Designing a nanobody against a DUF7352 protein

The target is a DUF7352 domain-containing protein from Actinomycetes, and the sequence here may be a single domain of it. The site is a surface made of two loops and their neighbouring strands.

Target sequence: MTRRMLRHRIYVTGQPQTRNIHSDPVHVAADRIGVAENAPHVVDFWAEGSLEEPGTARTFLVVGTGHPIPDGARHRGTTPRTPDGMVWHLYELPPA

Starting nanobody: QVQLVESGGGLVQPGGSLRLSCAASGRDVSTFSSYYMAWFRQAPGQGLEAVATISPSGGSTYYADSVKGRFTISRDNSKNTLYLQMNSLRAEDTAVYYCAAGDLRLGPLGYWGQGTLVTVSS

The predicted pose of the binder on its target:
């Protein structure tokens, strides 16, 4: 298995999103996809993994500062302040 | 309260076309023209992906690179309906397609449909 740093993307939608990953996130960053005012907000995270083996399904939620965190959720990272003033927090939800 | 219902999904061969609709209804449907709208999709075993977004007036759009030139988002505010025209369909376009509404400038979207399945297979 070739070990690689892989980027995973979570859309700031207010909804939980599942990604197949191999290890815990080690870094997060905020972005906007595109230049238009309606470009989606995203939080990218990086985790070591493999392109040759399947990962494990894990569920993430992005919340803003002061917003509720679901019971049992674990913090995985907080982005620097974006140019438009947002700070996003990545949480991992417990398995269903 | 606004409800979103997608329709138009189905089975189609590669290279084919399909048009998805998302009808808005409910007590607050008169505010449809104030919402940013979006199509997201989720393929089996994959994560949610943004497909396309459109501003309230329809004057500004965004497309994922994977669909640029093949898909067209549009809206008809007089009918409270969002559309996605999908041309030159490929097997990798197979997914459940979701309609969503809200203020994309703020991030979270408050309204989501239940999804419509598109299968591209010979």
């Amino acid at each position: 298995m070739t070990r690689r740093m892989l980027r995973h993307r979570i859309y700031v939608t207010g909804q939980p999103q599942t990604r197949n990953i191999h290890s815990d996130p080690v870094h997060v960053a905020a972005d906007r996809i595109g230049v238009a005012e309606n470009a989606p907000h995203v939080v990218d995270f990086w985790a070591e993994g493999s392109l040759e083996e399947p990962g494990t399904a894990r569920t993430f939620l992005v919340v803003g500062t002061g917003h509720p965190i679901p019971d049992g959720a674990r913090h995985r990272g907080t982005t620097p302040r974006t140019p438009d003033g947002m700070v996003w927090h990545l949480y991992e939800l417990p398995p269903a | 309260q606004v409800q979103l219902v997608e329709s138009g999904g189905g089975l189609v061969q590669p290279g084919g076309s399909l048009r998805l609709s998302c009808a808005a209804s409910g007590r607050d449907v008169s505010t449809f023209s104030s919402y940013y709208m979006a199509w997201f999709r989720q393929a089996p075993g994959q994560g949610l992906e943004a497909v396309a977004t459109i501003s309230p007036s329809g004057g500004s759009t965004y497309y994922a690179d994977s669909v640029k030139g093949r898909f067209t988002i549009s809206r008809d505010n007089s009918k409270n309906t969002l559309y996605l025209q999908m041309n030159s369909l490929r097997a990798e376009d197979t997914a459940v397609y979701y309609c969503a509404a809200g203020d994309l400038r703020l991030g979270p979207l408050g309204y989501w449909g239940q999804g419509t399945l598109v299968t591209v297979s010979s």

Residues are numbered sequentially along each chain, without an antibody numbering scheme. At the start, the binder's framework meets target Y11, T13, Q15, Q17 and R19, while its three binding loops, CDR1 to CDR3, reach target V12, T13 and the stretch from I33 to H41. Every structure and outcome here is a computed view of the interface, and none comes from an experiment. Each candidate is built on the running best and compared with it.

1. Q: What happens with G102Y, which puts a large aromatic side chain into the binder's CDR3?

A: The candidate comes out behind in the prediction. G102 has no steady target contact, and with tyrosine there the binder cannot be placed reliably, so no new contacts are available to explain the result. The starting design remains the running best.

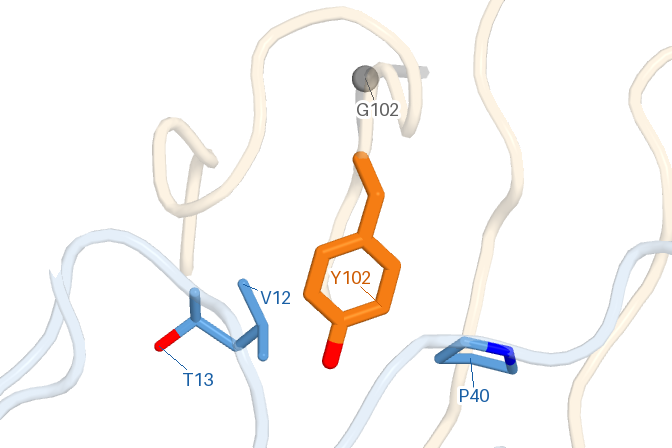
G102Y is shown with target V12, T13 and P40, with the old residue in gray, the new one in orange and the target's residues in blue. The close-ups each come from a single predicted structure, whose polar contacts are dashed; the description keeps to bonds found in a majority of the models.

2. Q: How does R105V fare, trading a long, charged CDR3 side chain for a short, nonpolar one?

A: It falls far behind and is dropped. Binder R105 hydrogen-bonds to target H41 through its backbone, whereas the valine variant has no dependable pose. Valine has the same backbone groups, so any effect on that bond is presumably indirect, perhaps through loop shape.

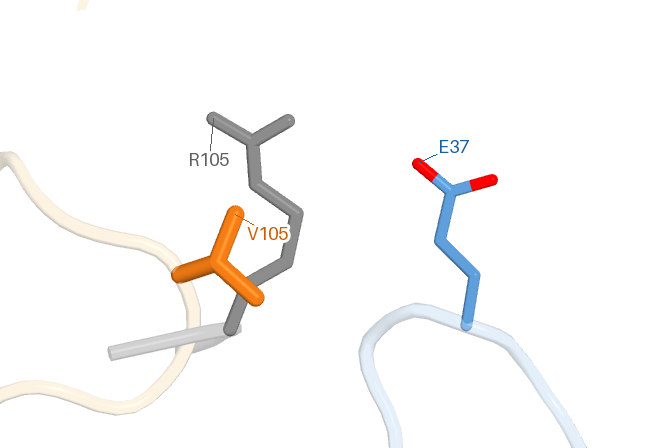
R105V is shown with target E37.

3. Q: What about G102Y + P108M, two CDR3 substitutions together?

A: The pair comes out ahead in the prediction and becomes the running best. Binder Y102 lies against target A39 and P40 and hydrogen-bonds to H41, while M108 keeps proline's contact with target V12. The pose shifts: binder Y36 gains target A36, A39 and P40 but loses its hydrogen bond to E37. Binder F40 also leaves target T13, and binder T53 loses its bond to the backbone of target N38. Since G102Y alone falls behind, replacing the rigid proline may let the loop seat the tyrosine, though P108M is not tested alone.

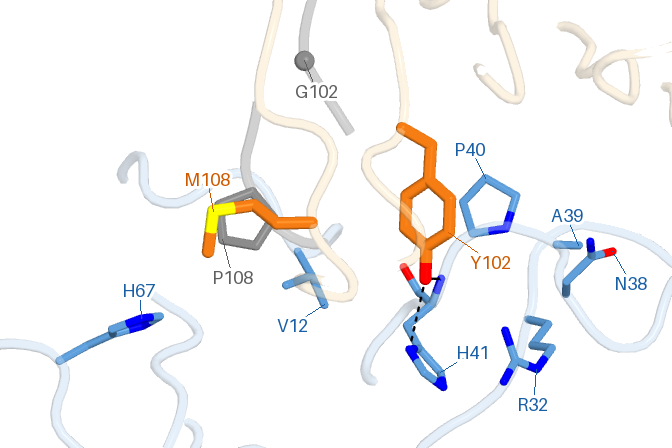
G102Y + P108M is shown with target V12, R32, N38, A39, P40, H41 and H67.

4. Q: Does Y35M, in the binder's CDR1, change anything?

A: The prediction is about level, and Y35 stays. Neither the aromatic ring nor the flexible methionine makes steady contact with the target, which probably explains the indifference.

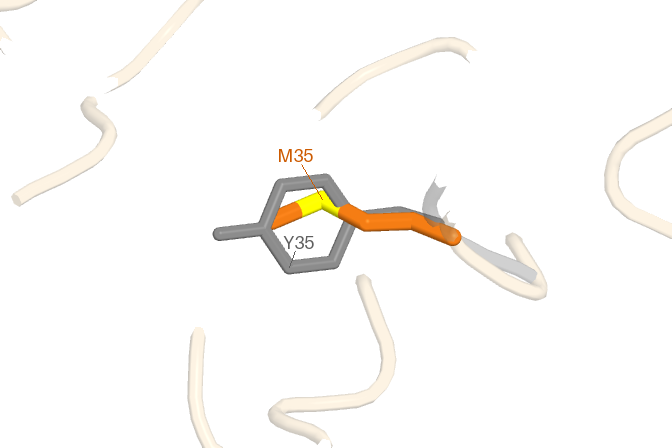
Y35M is shown, with no target residue close enough to be drawn.

5. Q: What follows from Y102F, which removes only a hydroxyl from this CDR3 ring?

A: This candidate lands behind, so tyrosine stays. Binder F102 still rests on target P40 but lacks the A39 contact and the hydrogen bond to H41. Binder Y36 gains a bond to the backbone of target E37, apparently too little to compensate. The hydroxyl seems useful, either as a bonding partner or for positioning the ring.

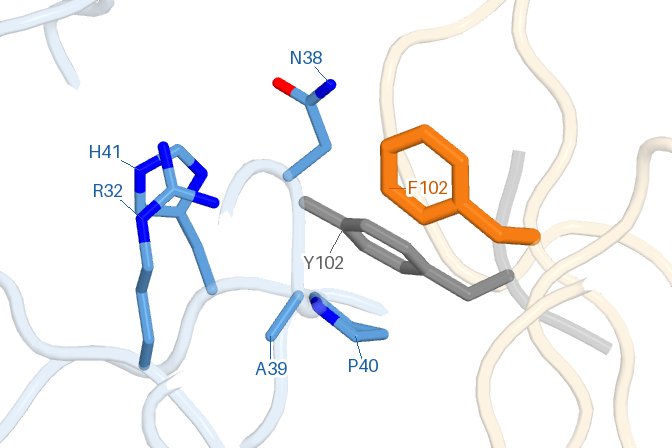
Y102F is shown with target R32, N38, A39, P40 and H41.

6. Q: How does the binder respond to Y36M + Y102A, replacing one ring in CDR1 and another in CDR3?

A: It comes out behind, and neither substitution is kept. Binder M36 holds on to target N38, A39 and P40 but loses A36. The small A102 only grazes target P40, giving up A39 and H41, and binder T53 loses a hydrogen bond to the backbone of target I33. Thinner coverage of this target loop is a likely cause, although the two substitutions cannot be separated.

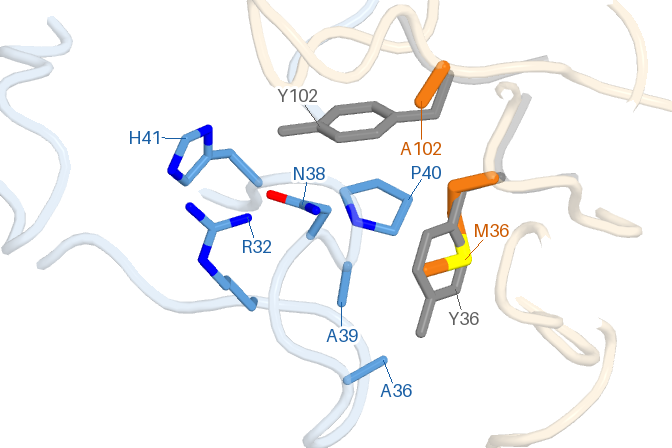
Y36M + Y102A is shown with target R32, A36, N38, A39, P40 and H41.

7. Q: What does S60L do by making a small, polar CDR2 residue larger and hydrophobic?

A: It roughly ties with the running best and is not adopted. Serine and leucine both just brush target A36, so the added hydrocarbon seems to find little surface to bury.

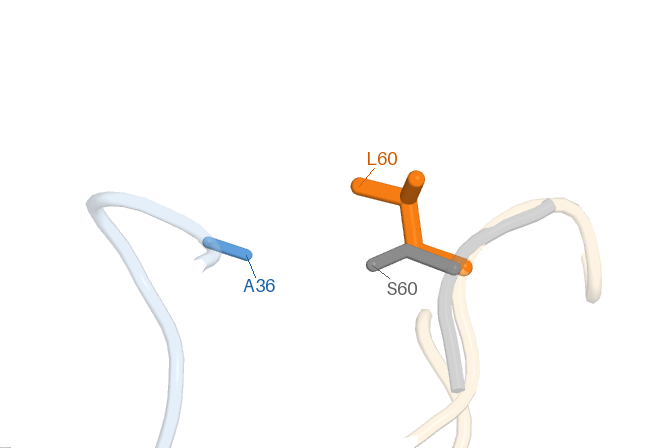
S60L is shown with target A36.

8. Q: Where does M108F land, with a ring in place of the CDR3 methionine?

A: The two designs finish about even, and M108 stays. Methionine contacts target V12, while phenylalanine reaches V12, T13, G14, H67 and W88. There is evidently room for a ring, but touching more of the target does not by itself improve the prediction.

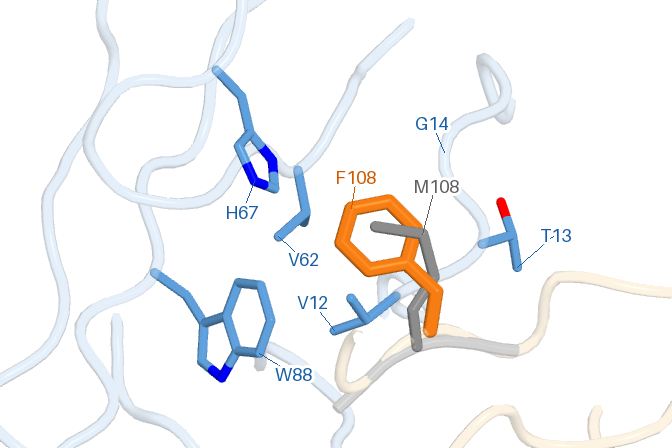
M108F is shown with target V12, T13, G14, V62, H67 and W88.

9. Q: What is the effect of T53W in the binder's CDR2?

A: The prediction puts it far behind, so threonine is retained. Binder T53 sits against target I33 and hydrogen-bonds to its backbone, while the tryptophan variant yields no trustworthy pose. A small side chain with a hydroxyl suits a close approach to backbone, where a bulky indole probably cannot fit.

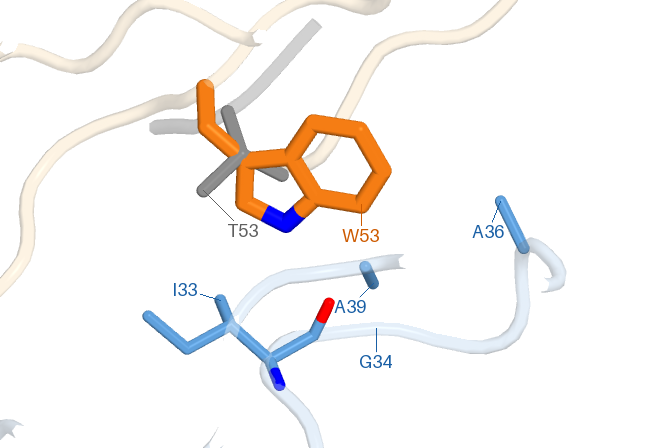
T53W is shown with target I33, G34, A36 and A39.

10. Q: How about Y36L + Y102D, an aliphatic residue in CDR1 with an acidic one in CDR3?

A: This pair trails by a wide margin and is discarded. In the running best, the two tyrosines cover target A36 and N38 through H41, but the variant's placement is uncertain. Losing both rings may be costly, as may putting a charge beside the target's nonpolar A39 and P40. Neither substitution can take the blame alone.

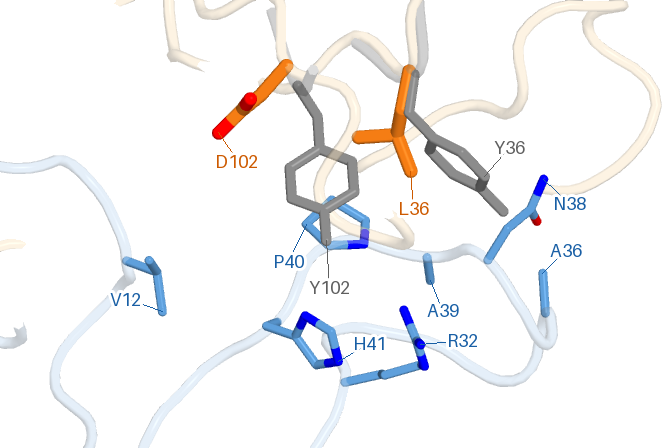
Y36L + Y102D is laid onto the earlier design's pose, with target V12, R32, A36, N38, A39, P40 and H41.

11. Q: What happens when R105V is made in the CDR3 that now carries Y102 and M108?

A: It comes out ahead, and V105 joins the running best. In this background neither arginine nor valine has a steady target contact, so contacts do not explain the gain. The backbone bond from binder R105 to target H41 is already gone, which may be why a substitution that does so poorly in the starting design is now affordable.

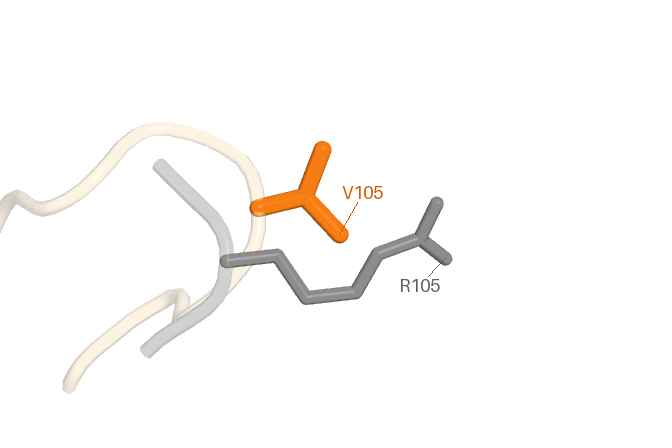
R105V is shown, with no target residue near enough to be drawn.

12. Q: How does L109W fare, enlarging a hydrophobic side chain in CDR3?

A: The candidate moves ahead in the prediction and is carried forward. Like leucine, binder W109 makes a backbone-to-backbone hydrogen bond with target V12 and rests against P40, but it also reaches T13 and I33. The broad indole plausibly helps by spanning nonpolar surface on both target loops.

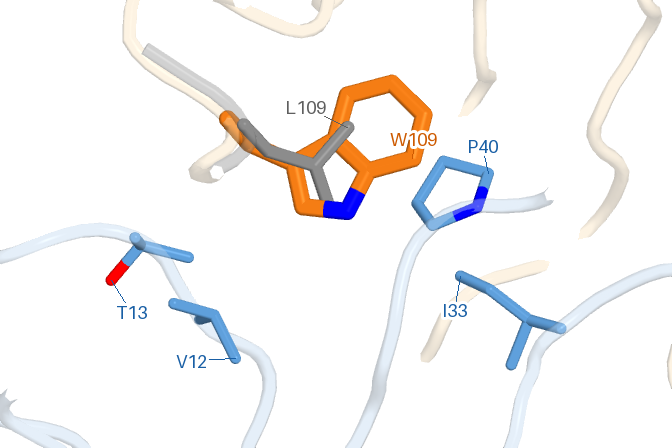
L109W is shown with target V12, T13, I33 and P40.

13. Q: What comes of Y36A + Y102F, which cuts the CDR1 ring back to a methyl group and removes the CDR3 hydroxyl?

A: It ends up far behind, and both tyrosines stay. Alanine at binder position 36 loses the contacts with target N38, A39 and P40, and binder W109 loses target I33. Binder Y102 by now contacts only target P40, as does F102. The lost packing points toward position 36, but Y102F is unfavorable alone in an earlier background, so both may contribute.

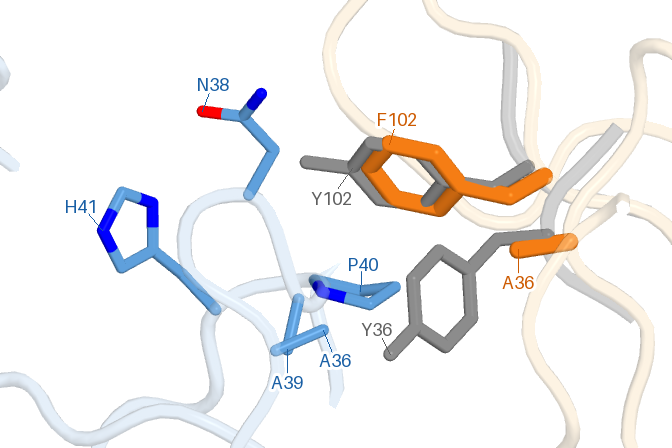
Y36A + Y102F is shown with target A36, N38, A39, P40 and H41.

14. Q: Does it matter if S60G removes this CDR2 side chain altogether?

A: The outcome is essentially unchanged, and serine stays. Binder S60 skims target V35 and A36, while glycine skims only V35. Such glancing contact appears to contribute little.

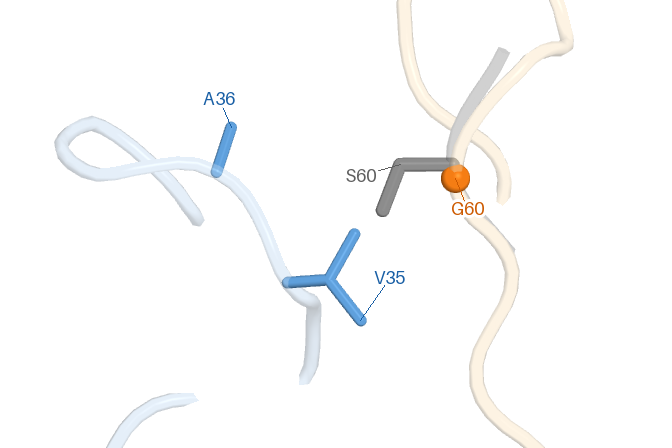
S60G is shown with target V35 and A36.

15. Q: What does Y102W, a larger aromatic in CDR3, bring?

A: It comes out far behind in the prediction and is set aside. Binder W102 contacts target V12, H41 and W88 in place of tyrosine's partner, P40. The indole may be too large for the tyrosine's seat, and its new contacts apparently do not make up for leaving it.

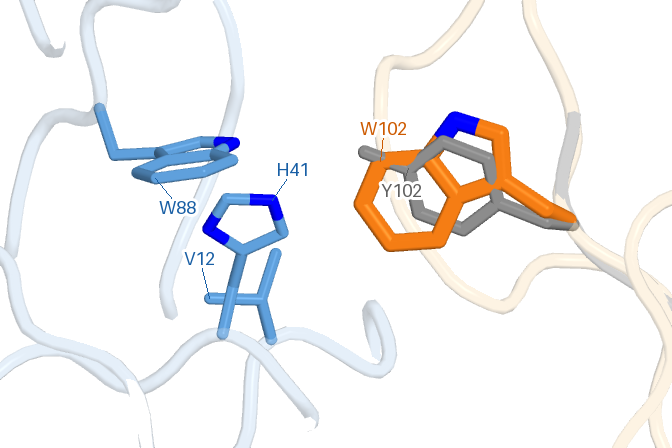
Y102W is shown with the old binder laid onto the new pose, beside target V12, H41 and W88.

16. Q: And S60Y, which puts a ring at this CDR2 position?

A: It runs about level with the running best, which is kept. Binder Y60 turns light touches on target V35 and A36 into real packing, and binder Y102 gains a hydrogen bond to the backbone of target H41. Meanwhile binder M108 loses target T13, and binder W109 loses target I33, so gains and losses may cancel.

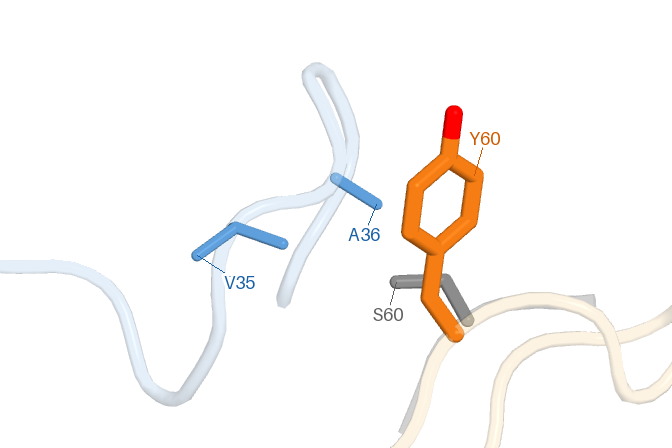
S60Y is shown with target V35 and A36.

17. Q: What is the result of Y62T, swapping a CDR2 ring for a short, branched side chain?

A: Neither design pulls ahead, so Y62 stays. Threonine keeps the contact with target I33 but loses G34 and the hydrogen bond to R9. Elsewhere, binder Y102 gains a bond to the backbone of target H41, while binder T53 loses its bond to target I33, and binder M108 and W109 lose target T13 and I33, respectively. The contacts do not show why these losses cost so little.

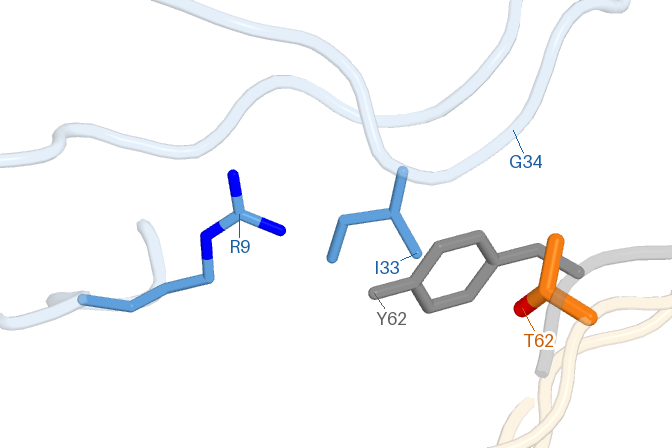
Y62T is shown with target R9, I33 and G34.

The best design overall carries G102Y + R105V + P108M + L109W, all in CDR3. It comes out far ahead of the start, and its interface is predicted with confidence.

Final nanobody: QVQLVESGGGLVQPGGSLRLSCAASGRDVSTFSSYYMAWFRQAPGQGLEAVATISPSGGSTYYADSVKGRFTISRDNSKNTLYLQMNSLRAEDTAVYYCAAYDLVLGMWGYWGQGTLVTVSS

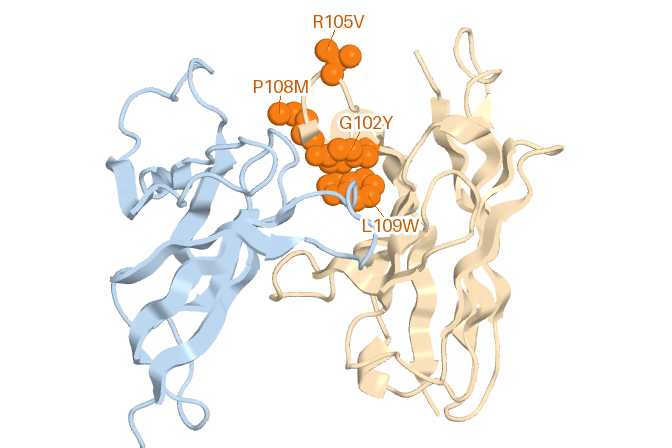
The whole final complex is shown with the target in pale blue, the binder in pale orange and the side chains that differ from the start as orange spheres.

Against this target, the predictions favor a binder that surrounds target P40 with aromatic side chains while also holding the loop at V12 and T13. That means tyrosines at binder positions 36 and 102, and tryptophan at 109 to bridge the two loops. Methionine or phenylalanine serves at binder 108, and the small threonine at 53 suits the backbone of target I33. Valine at binder 105 is favored in the design carrying Y102 and M108, but strongly disfavored in the starting loop.

The binder's framework supplies the rest of the modelled interface, although no substitution tests it. F40 and A50 meet target Y11, L48 meets target Q17 and R19, G45 meets target N20, and W112 meets target T13. Binder positions 35, 60 and 62 tolerate the replacements tried without benefiting from them.

The predictions argue against tryptophan at binder 53 or 102, against removing the hydroxyl of Y102, against replacing Y36 and Y102 together, and against introducing Y102 while proline remains at 108.